Researcher: The target is acylphosphatase from Conifers II: MTGPFAHNSVCKISLSSNFLSTLKMSSGSSSTSAKTVNVRVKGVVQGVFYRKWTAENAQQLGLKGWVRNRRDGTVEAVISGDPKSVDDMLQRCKRGPPAAVVTGVDINPTQEAVGQTFDLKPTQ
The starting antibody Fv, numbered sequentially along each chain, is: VH: QVQLVQSGAEVKKPGSSVKVSCKASGYTFSDNSVNWVRQAPGQGLEWMGRIYTYRRTTDYNGKFKGRVTITADKSTSTAYMELSSLRSEDTAVYYCARYNFFIMDTDYWGQGTLVTVSS VL: DIVMTQTPLSLPVTPGEPASISCRSSKSLDDYDDDVYIYWYLQKPGQSPQLLIYQLSKRASGVPDRFSGSGSGTDFTLKISRVEAEDVGVYYCAQDEYFPLTFGGGTKVEIK

Predicted starting complex, target first:
């Protein structure tokens, strides 16, 4: 189920990478066919590694954004990148990690700006 | 049965480069990351970086300051780690290790590759 | 980088007796909920490392229940309730809360 290499992949700090990518996203809201969605995952989805699982899969797919637990028991994410990769990620979210029981996934388009990484955020 | 088989031992001169291969079998290569960890003689473990093989995205330990490059070839299910500008302190056993982000309760390691840097 | 300090460096044991290994981080390893990203590995003589404990206290597949992990803040512990001869080797803790992933310096467990 786990190894030490699954975590913090989205926390890599690279000055050149973060800087250049952030500038492009900030200035280029019309720059390509990037797809950005807000996702709310319902079910038994907290305490099952859902946030780390999401970040690892997003990194696998080259996606940016963030994921956090919500106090209502759901997992919320913003996922941005190549439309086919975003769609792939959304399909994965319907299943989640092995211990998760996903009962619903609400998907809404968003214009939220994202950084150059896929971040884990604190519960709110 | 999951296997990670690494290339053989190498002896290198300071200033040169080494490229270690890690051939995977027994699992879906693209659903996994390959991590690289080294161990100097009589010393502990040091994480070098990883590659997520689906889109070949990488993370590197900044301690190596651009000297490490990790790549993967999906058609041969093989990951590679190249370390450049070798120094004597790079003498170590280099391990690849597989992690599956869908099955999170186990890992698999290659047998290790000894790289000796000496003049 | 987060420094993981293990004690003791060497731990001679008699088979059948308990053993305890400490790992201290240079910074509190806050989790984002119930997840604490502390791992324990065993490297048996002549072998590659193998995962024992993930996420602080969960045993990896096939790991006997005599191994247990615990801790909080900066202080983490691996316990072996009854050491067996096959448990000899070097034990490493690792943290994956803060990039980059870092290992402890190791604790050599050996039969005295």
């Amino acid at each position: 189920m786990t190894g030490p290499f699954a975590h913090n992949s989205v926390c890599k700090i690279s000055l050149s990478s973060n800087f250049l990518s952030t500038l492009k996203m900030s200035s280029g809201s019309s720059s390509t066919s990037a797809k950005t969605v807000n996702v709310r995952v319902k079910g038994v989805v907290q305490g099952v590694f859902y946030r780390k699982w999401t970040a690892e899969n997003a990194q696998q797919l080259g996606l940016k954004g963030w994921v956090r637990n919500r106090r209502d028991g759901t997992v919320e994410a913003v996922i941005s990148g190549d439309p086919k990769s975003v769609d792939d990620m959304l399909q994965r979210c319907k299943r989640g990690p092995p211990a998760a029981v996903v009962t619903g996934v609400d998907i809404n388009p968003t214009q939220e700006a994202v950084g150059q990484t896929f971040d884990l955020k604190p519960t709110q | 049965q999951v296997q990670l088989v690494q290339s053989g031992a190498e002896v290198k001169k300071p200033g040169s480069s080494v490229k270690v291969s890690c051939k995977a079998s027994g699992y879906t290569f693209s659903d996994n990351s390959v991590n690289w960890v080294r161990q100097a003689p009589g010393q502990g473990l040091e994480w070098m970086g990883r590659i997520y093989t689906y889109r070949r995205t990488t993370d590197y330990n900044g301690k190596f300051k651009g000297r490490v490059t990790i790549t993967a070839d999906k058609s041969t299910s093989t990951a590679y780690m190249e370390l450049s500008s070798l120094r004597s302190e790079d003498t170590a056993v280099y391990y690849c290790a597989r992690y599956n982000f869908f099955i999170m309760d186990t890992d698999y390691w290659g047998q290790g590759t000894l790289v000796t840097v000496s003049s | 980088d987060i420094v993981m300090t293990q004690t003791p460096l060497s731990l001679p044991v008699t088979p059948g007796e308990p053993a305890s290994i400490s790992c201290r981080s240079s910074k509190s390893l806050d989790d984002y909920d119930d997840d604490v990203y502390i791992y324990w590995y065993l490297q048996k003589p002549g072998q590659s490392p193998q995962l024992l404990i993930y996420q602080l206290s969960k045993r990896a597949s096939g790991v006997p229940d005599r191994f247990s992990g615990s801790g909080s803040g900066t202080d983490f512990t691996l316990k072996i309730s009854r050491v067996e001869a096959e448990d000899v080797g070097v034990y490493y803790c690792a943290q994956d809360e803060y990039f980059p992933l870092t290992f402890g310096g190791g604790t050599k467990v050996e039969i005295k």

Modeller: All structures and binding changes here are computational predictions, not measurements.

Researcher: What do heavy-chain T57H and light-chain D96Q do?

Modeller: The mutant underperforms in silico. Heavy-chain T57 originally hydrogen-bonds to the target's Q59 backbone, while light-chain D96 grazes target K52. The mutant cannot be placed reliably, so its contacts offer no explanation. The starting design remains the running best.

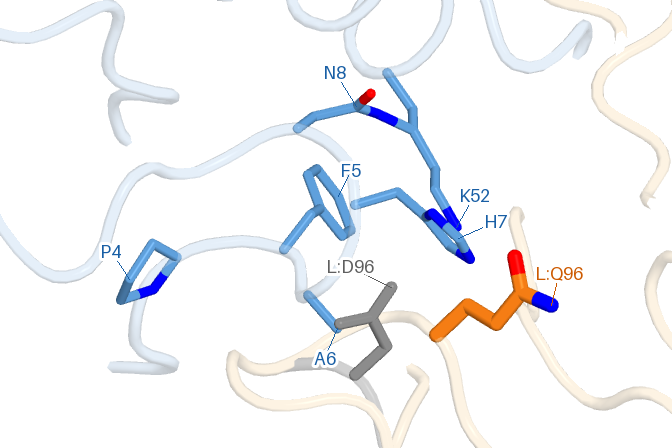
Light-chain D96Q near target F5 and K52, with the old side chain gray, the new one orange and target residues blue. These views use one predicted model apiece and draw its polar contacts as dashes; only those that persist from model to model count as bonds in the text.

Researcher: What about heavy-chain S30R with light-chain D35H?

Modeller: They are predicted to diminish binding and are dropped. Heavy-chain S30 has a backbone hydrogen bond to target Q60, and light-chain D35 a salt bridge to target R51. Losing that acid may hurt, but the mutant's pose is too uncertain to tell.

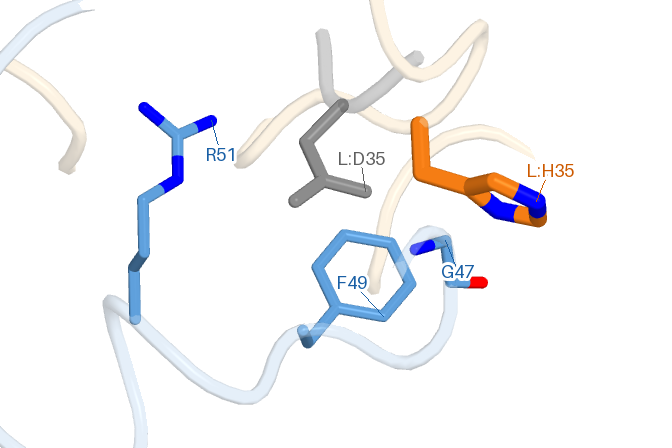
Light-chain D35H with target G47, F49 and R51.

Researcher: And heavy-chain S30T with F101V?

Modeller: This pair outperforms in silico and becomes the running best. Threonine keeps the bond to target Q60. In CDR-H3, valine still touches target E56, but the backbone bond moves from target W53 to N57. The binder shifts, losing some hydrogen bonds while heavy-chain N32 and T53 gain bonds to Q60. The smaller valine may let the loops settle against this helix, though neither substitution is isolated.

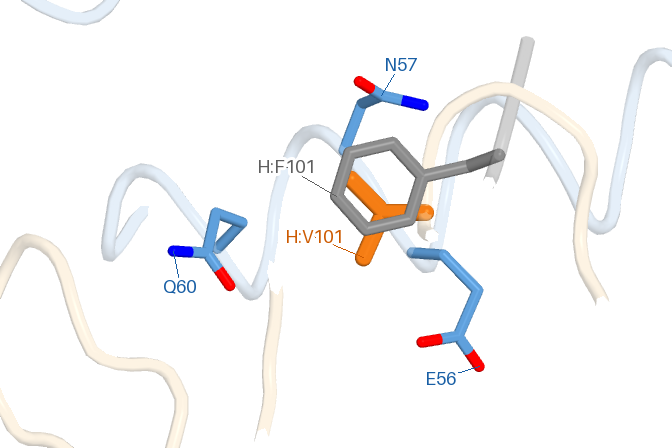
Heavy-chain F101V with target E56, N57 and Q60.

Researcher: How does light-chain D33W fare?

Modeller: It is predicted to boost binding and is carried forward. This CDR-L1 aspartate forms a salt bridge with target R51 and a hydrogen bond with N69. Tryptophan instead lies against target R51, K52, A55 and L120, and bonds to R51 through its backbone. Its broad ring probably buries enough surface to outweigh the lost charge pair.

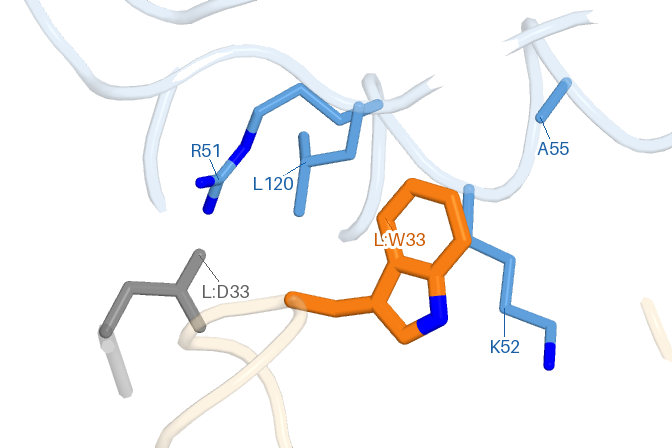
Light-chain D33W with target R51, K52, A55 and L120, the old binder laid onto the new pose.

Researcher: What happens with heavy-chain V101I and F102H?

Modeller: Predicted binding falls sharply, so both are discarded. Isoleucine keeps valine's contacts with target N57 and Q60. Phenylalanine rests against target R92 and makes a backbone bond to W53, whereas histidine only brushes W53, P97 and P98. The smaller, more polar ring is the likelier culprit, though the pose also moves.

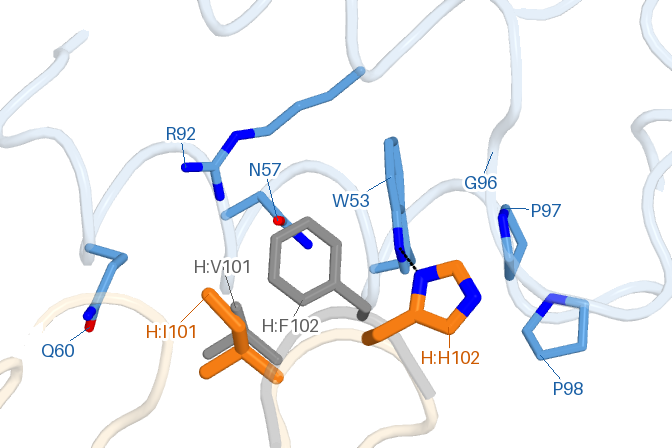
Heavy-chain V101I and F102H with target W53, N57, Q60 and R92.

Researcher: And heavy-chain V34I, Y54R and T57H together?

Modeller: They underperform the running best in silico. Neither residue at 34 holds a target contact. Arginine retains tyrosine's contact with target L61 and pairs with D88, but sits near the positive R92. Histidine gains a hydrogen bond to target Q59 as heavy-chain Y52 loses its own, so the gains may be offset.

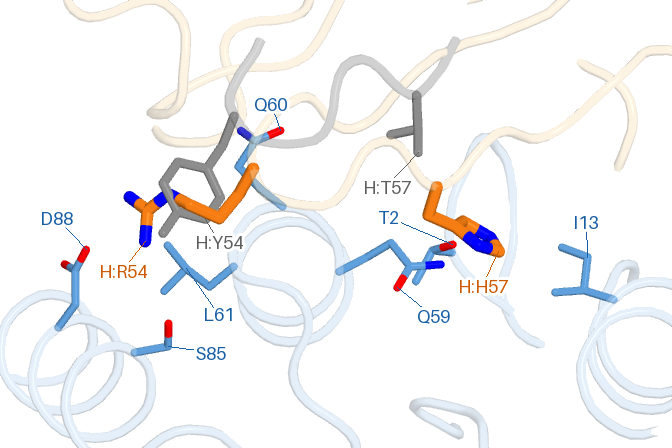
Heavy-chain Y54R and T57H with target Q59, L61 and D88.

Researcher: What of heavy-chain S33H with Y54N?

Modeller: They are predicted to diminish binding greatly and are set aside. In the running best, the serine's backbone bonds to target Q60 and the tyrosine leans on L61. Histidine might crowd the site and asparagine cover too little, but there is no dependable pose to check.

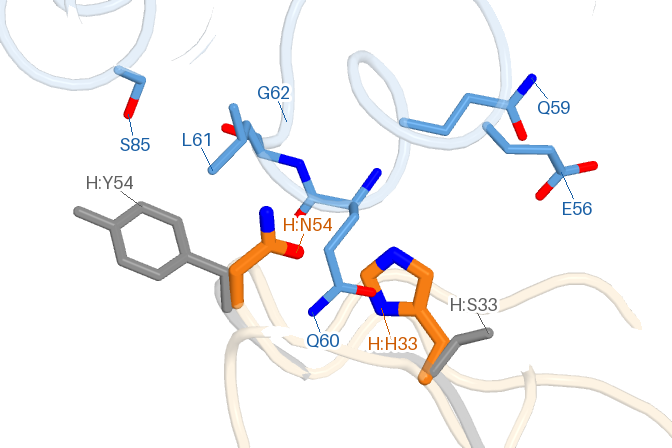
Heavy-chain S33H and Y54N with target Q60 and L61, the mutant laid onto the earlier design's pose.

Researcher: How about light-chain D35F and V36K?

Modeller: The mutant underperforms in silico and is not kept. Phenylalanine touches target G47 and F49 but forfeits aspartate's salt bridge to R51 and hydrogen bond to the F49 backbone. Lysine, like valine, hardly reaches F49. This loop seems to need polar partners as well as packing.

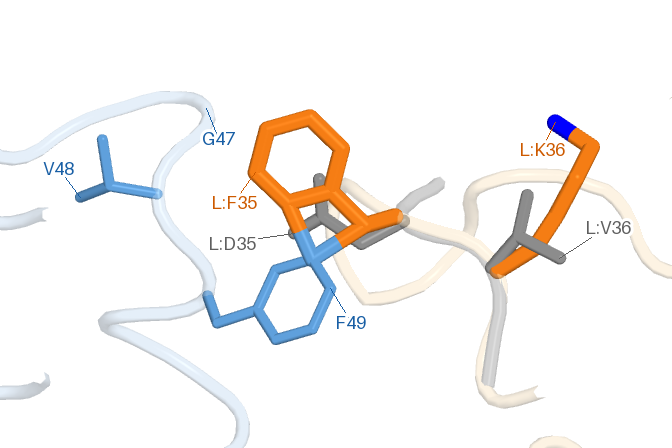
Light-chain D35F and V36K with target G47, V48 and F49.

Researcher: What does heavy-chain Y54R do alone?

Modeller: It is predicted to diminish binding, leaving the running best unchanged. Arginine again keeps target L61 and bridges to D88 close to R92. The binder shifts, and heavy-chain Y52 loses its bond to target E56. That loss and the neighboring positive charge may outweigh the bridge here.

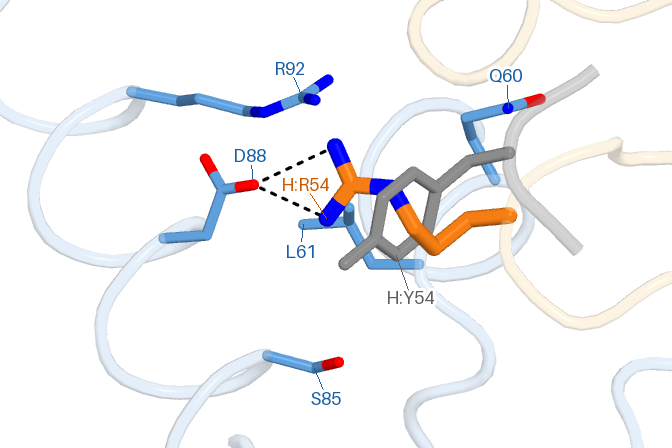
Heavy-chain Y54R with target L61, D88 and R92.

Researcher: And heavy-chain R55K with light-chain Y32D and D35E?

Modeller: Together they outperform in silico, giving a new running best. Lysine still touches target G62 but loses arginine's bonds to D82 and S85, and the change at 32 gives up target L120. Glutamate keeps the R51 salt bridge and extends the hydrogen bonding from target F49 to the backbones of G47 and V48. Light-chain D31 also pairs with R51. Glutamate's longer reach plausibly helps, although it is not isolated.

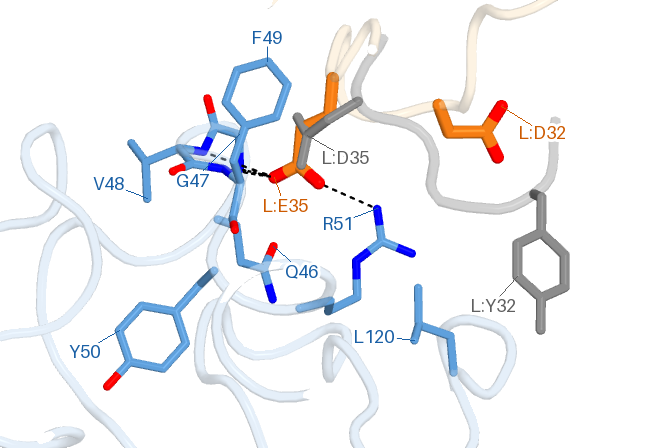
Light-chain D35E and Y32D with target G47, V48, F49, R51 and L120.

Researcher: What comes of heavy-chain S33D?

Modeller: It underperforms by a wide margin in silico and is dropped. Serine's backbone bond to target Q60 disappears, and as the binder moves, so do those from heavy-chain T30, N32 and T53. A larger, charged side chain apparently disrupts this network, and the replacement contacts do not compensate.

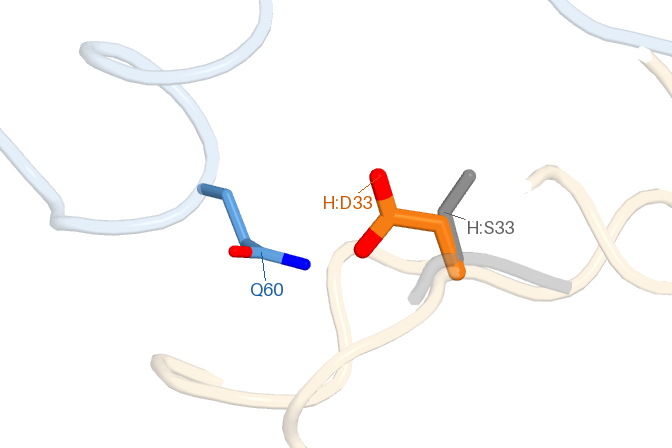
Heavy-chain S33D with target Q60, the old binder laid onto the new pose.

Researcher: What about heavy-chain Y54R with light-chain Y37S?

Modeller: The combination is predicted to boost binding and becomes the running best. Serine surrenders most of tyrosine's contact with target F49 and K52. Arginine makes the same contacts as in its earlier appearances, but now heavy-chain D31 pairs with target R92, perhaps easing the repulsion, despite lying near D88 itself. Both the background and the accompanying substitution differ, so neither change can take sole credit.

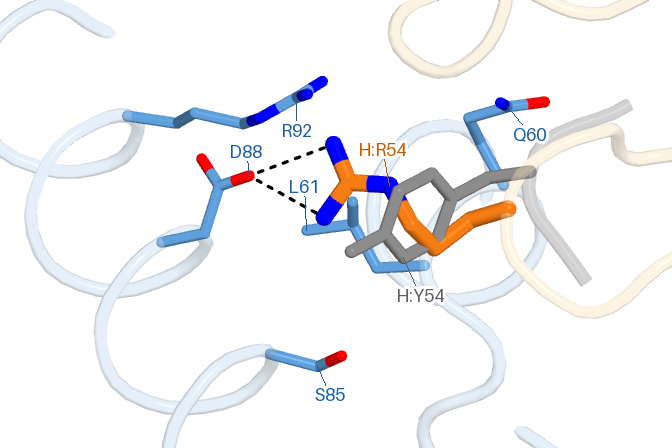
Heavy-chain Y54R with target L61, D88 and R92.

Researcher: And heavy-chain M104Y with light-chain L29V and E35S?

Modeller: Predicted binding drops steeply, and none is retained. Methionine nestles against target F49, K52 and W53, while tyrosine finds no stable contact. Serine reduces glutamate's network to a hydrogen bond with target R51. Position 29 makes no lasting contact either way. The losses at 104 and 35 could each contribute.

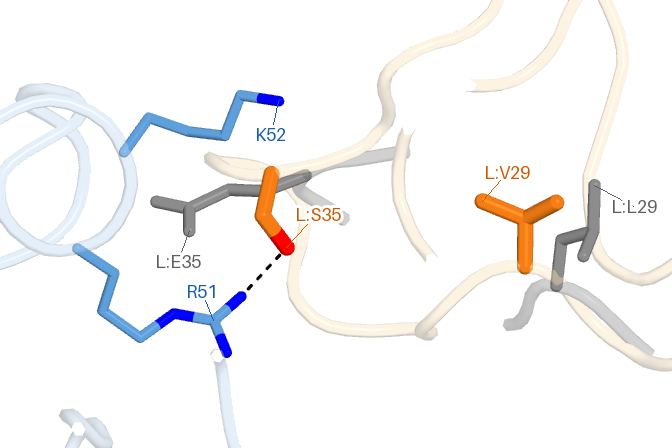
Light-chain E35S and L29V with target R51 and K52, the old binder laid onto the new pose.

Researcher: How do heavy-chain I51L and V101I compare?

Modeller: They underperform the running best in silico. Position 51 loses a faint touch on target Q60. Isoleucine at 101 keeps valine's contacts and adds target E56, but the binder shifts, breaking the bonds from heavy-chain S33 to target Q60 and heavy-chain D31 to target R92. Either substitution could cause that movement.

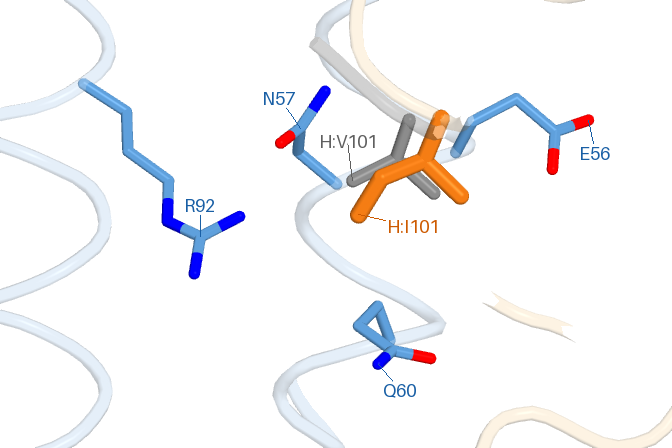
Heavy-chain V101I with target E56, N57 and Q60.

Researcher: And heavy-chain Y52L with light-chain Y98L?

Modeller: Predicted binding is essentially unchanged, so the running best stands. Leucine at 52 still touches target Q59 but loses tyrosine's hydrogen bond to it and contact with Q60. Neither residue at 98 engages the target. That hydrogen bond appears dispensable.

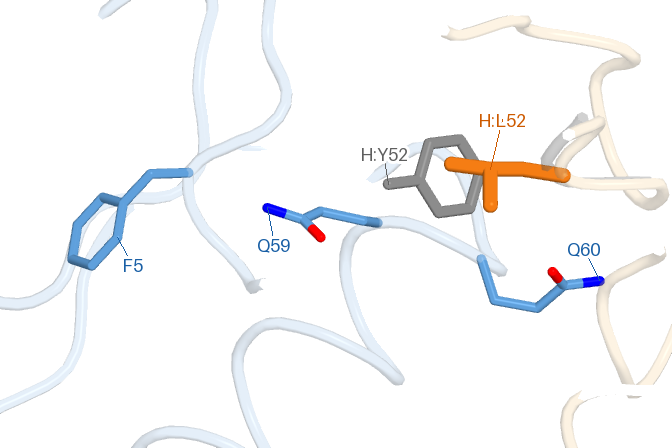
Heavy-chain Y52L with target F5, Q59 and Q60.

Researcher: Which design is best overall?

Modeller: The one carrying heavy-chain S30T, Y54R, R55K and F101V with light-chain Y32D, D33W, D35E and Y37S. It far outperforms the start in silico, with a confidently predicted interface: VH: QVQLVQSGAEVKKPGSSVKVSCKASGYTFTDNSVNWVRQAPGQGLEWMGRIYTRKRTTDYNGKFKGRVTITADKSTSTAYMELSSLRSEDTAVYYCARYNVFIMDTDYWGQGTLVTVSS VL: DIVMTQTPLSLPVTPGEPASISCRSSKSLDDDWDEVSIYWYLQKPGQSPQLLIYQLSKRASGVPDRFSGSGSGTDFTLKISRVEAEDVGVYYCAQDEYFPLTFGGGTKVEIK

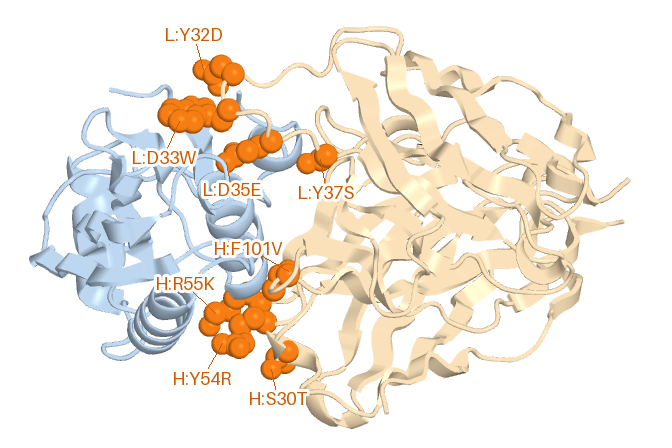
The final complex, with the target pale blue, the binder pale orange and side chains that differ from the start as orange spheres.

Researcher: What does this target want from a binder?

Modeller: The predictions favor surrounding target Q60 with backbone hydrogen bonds from heavy-chain 30, 32, 33 and 53, keeping a small serine at 33. In CDR-H3 they favor valine at 101 against target N57, phenylalanine at 102 by W53 and R92, and flexible methionine at 104 against F49, K52 and W53. On the light chain, they favor tryptophan at 33 beside target R51, and glutamate at 35 to reach both R51 and the G47 to F49 backbone.

They argue against aspartate at heavy-chain 33 and, less cleanly, against removing the acid at light-chain 35 or replacing those CDR-H3 hydrophobic residues. Arginine at heavy-chain 54 suits only some backgrounds, so a salt bridge to target D88 should be weighed against the nearby R92.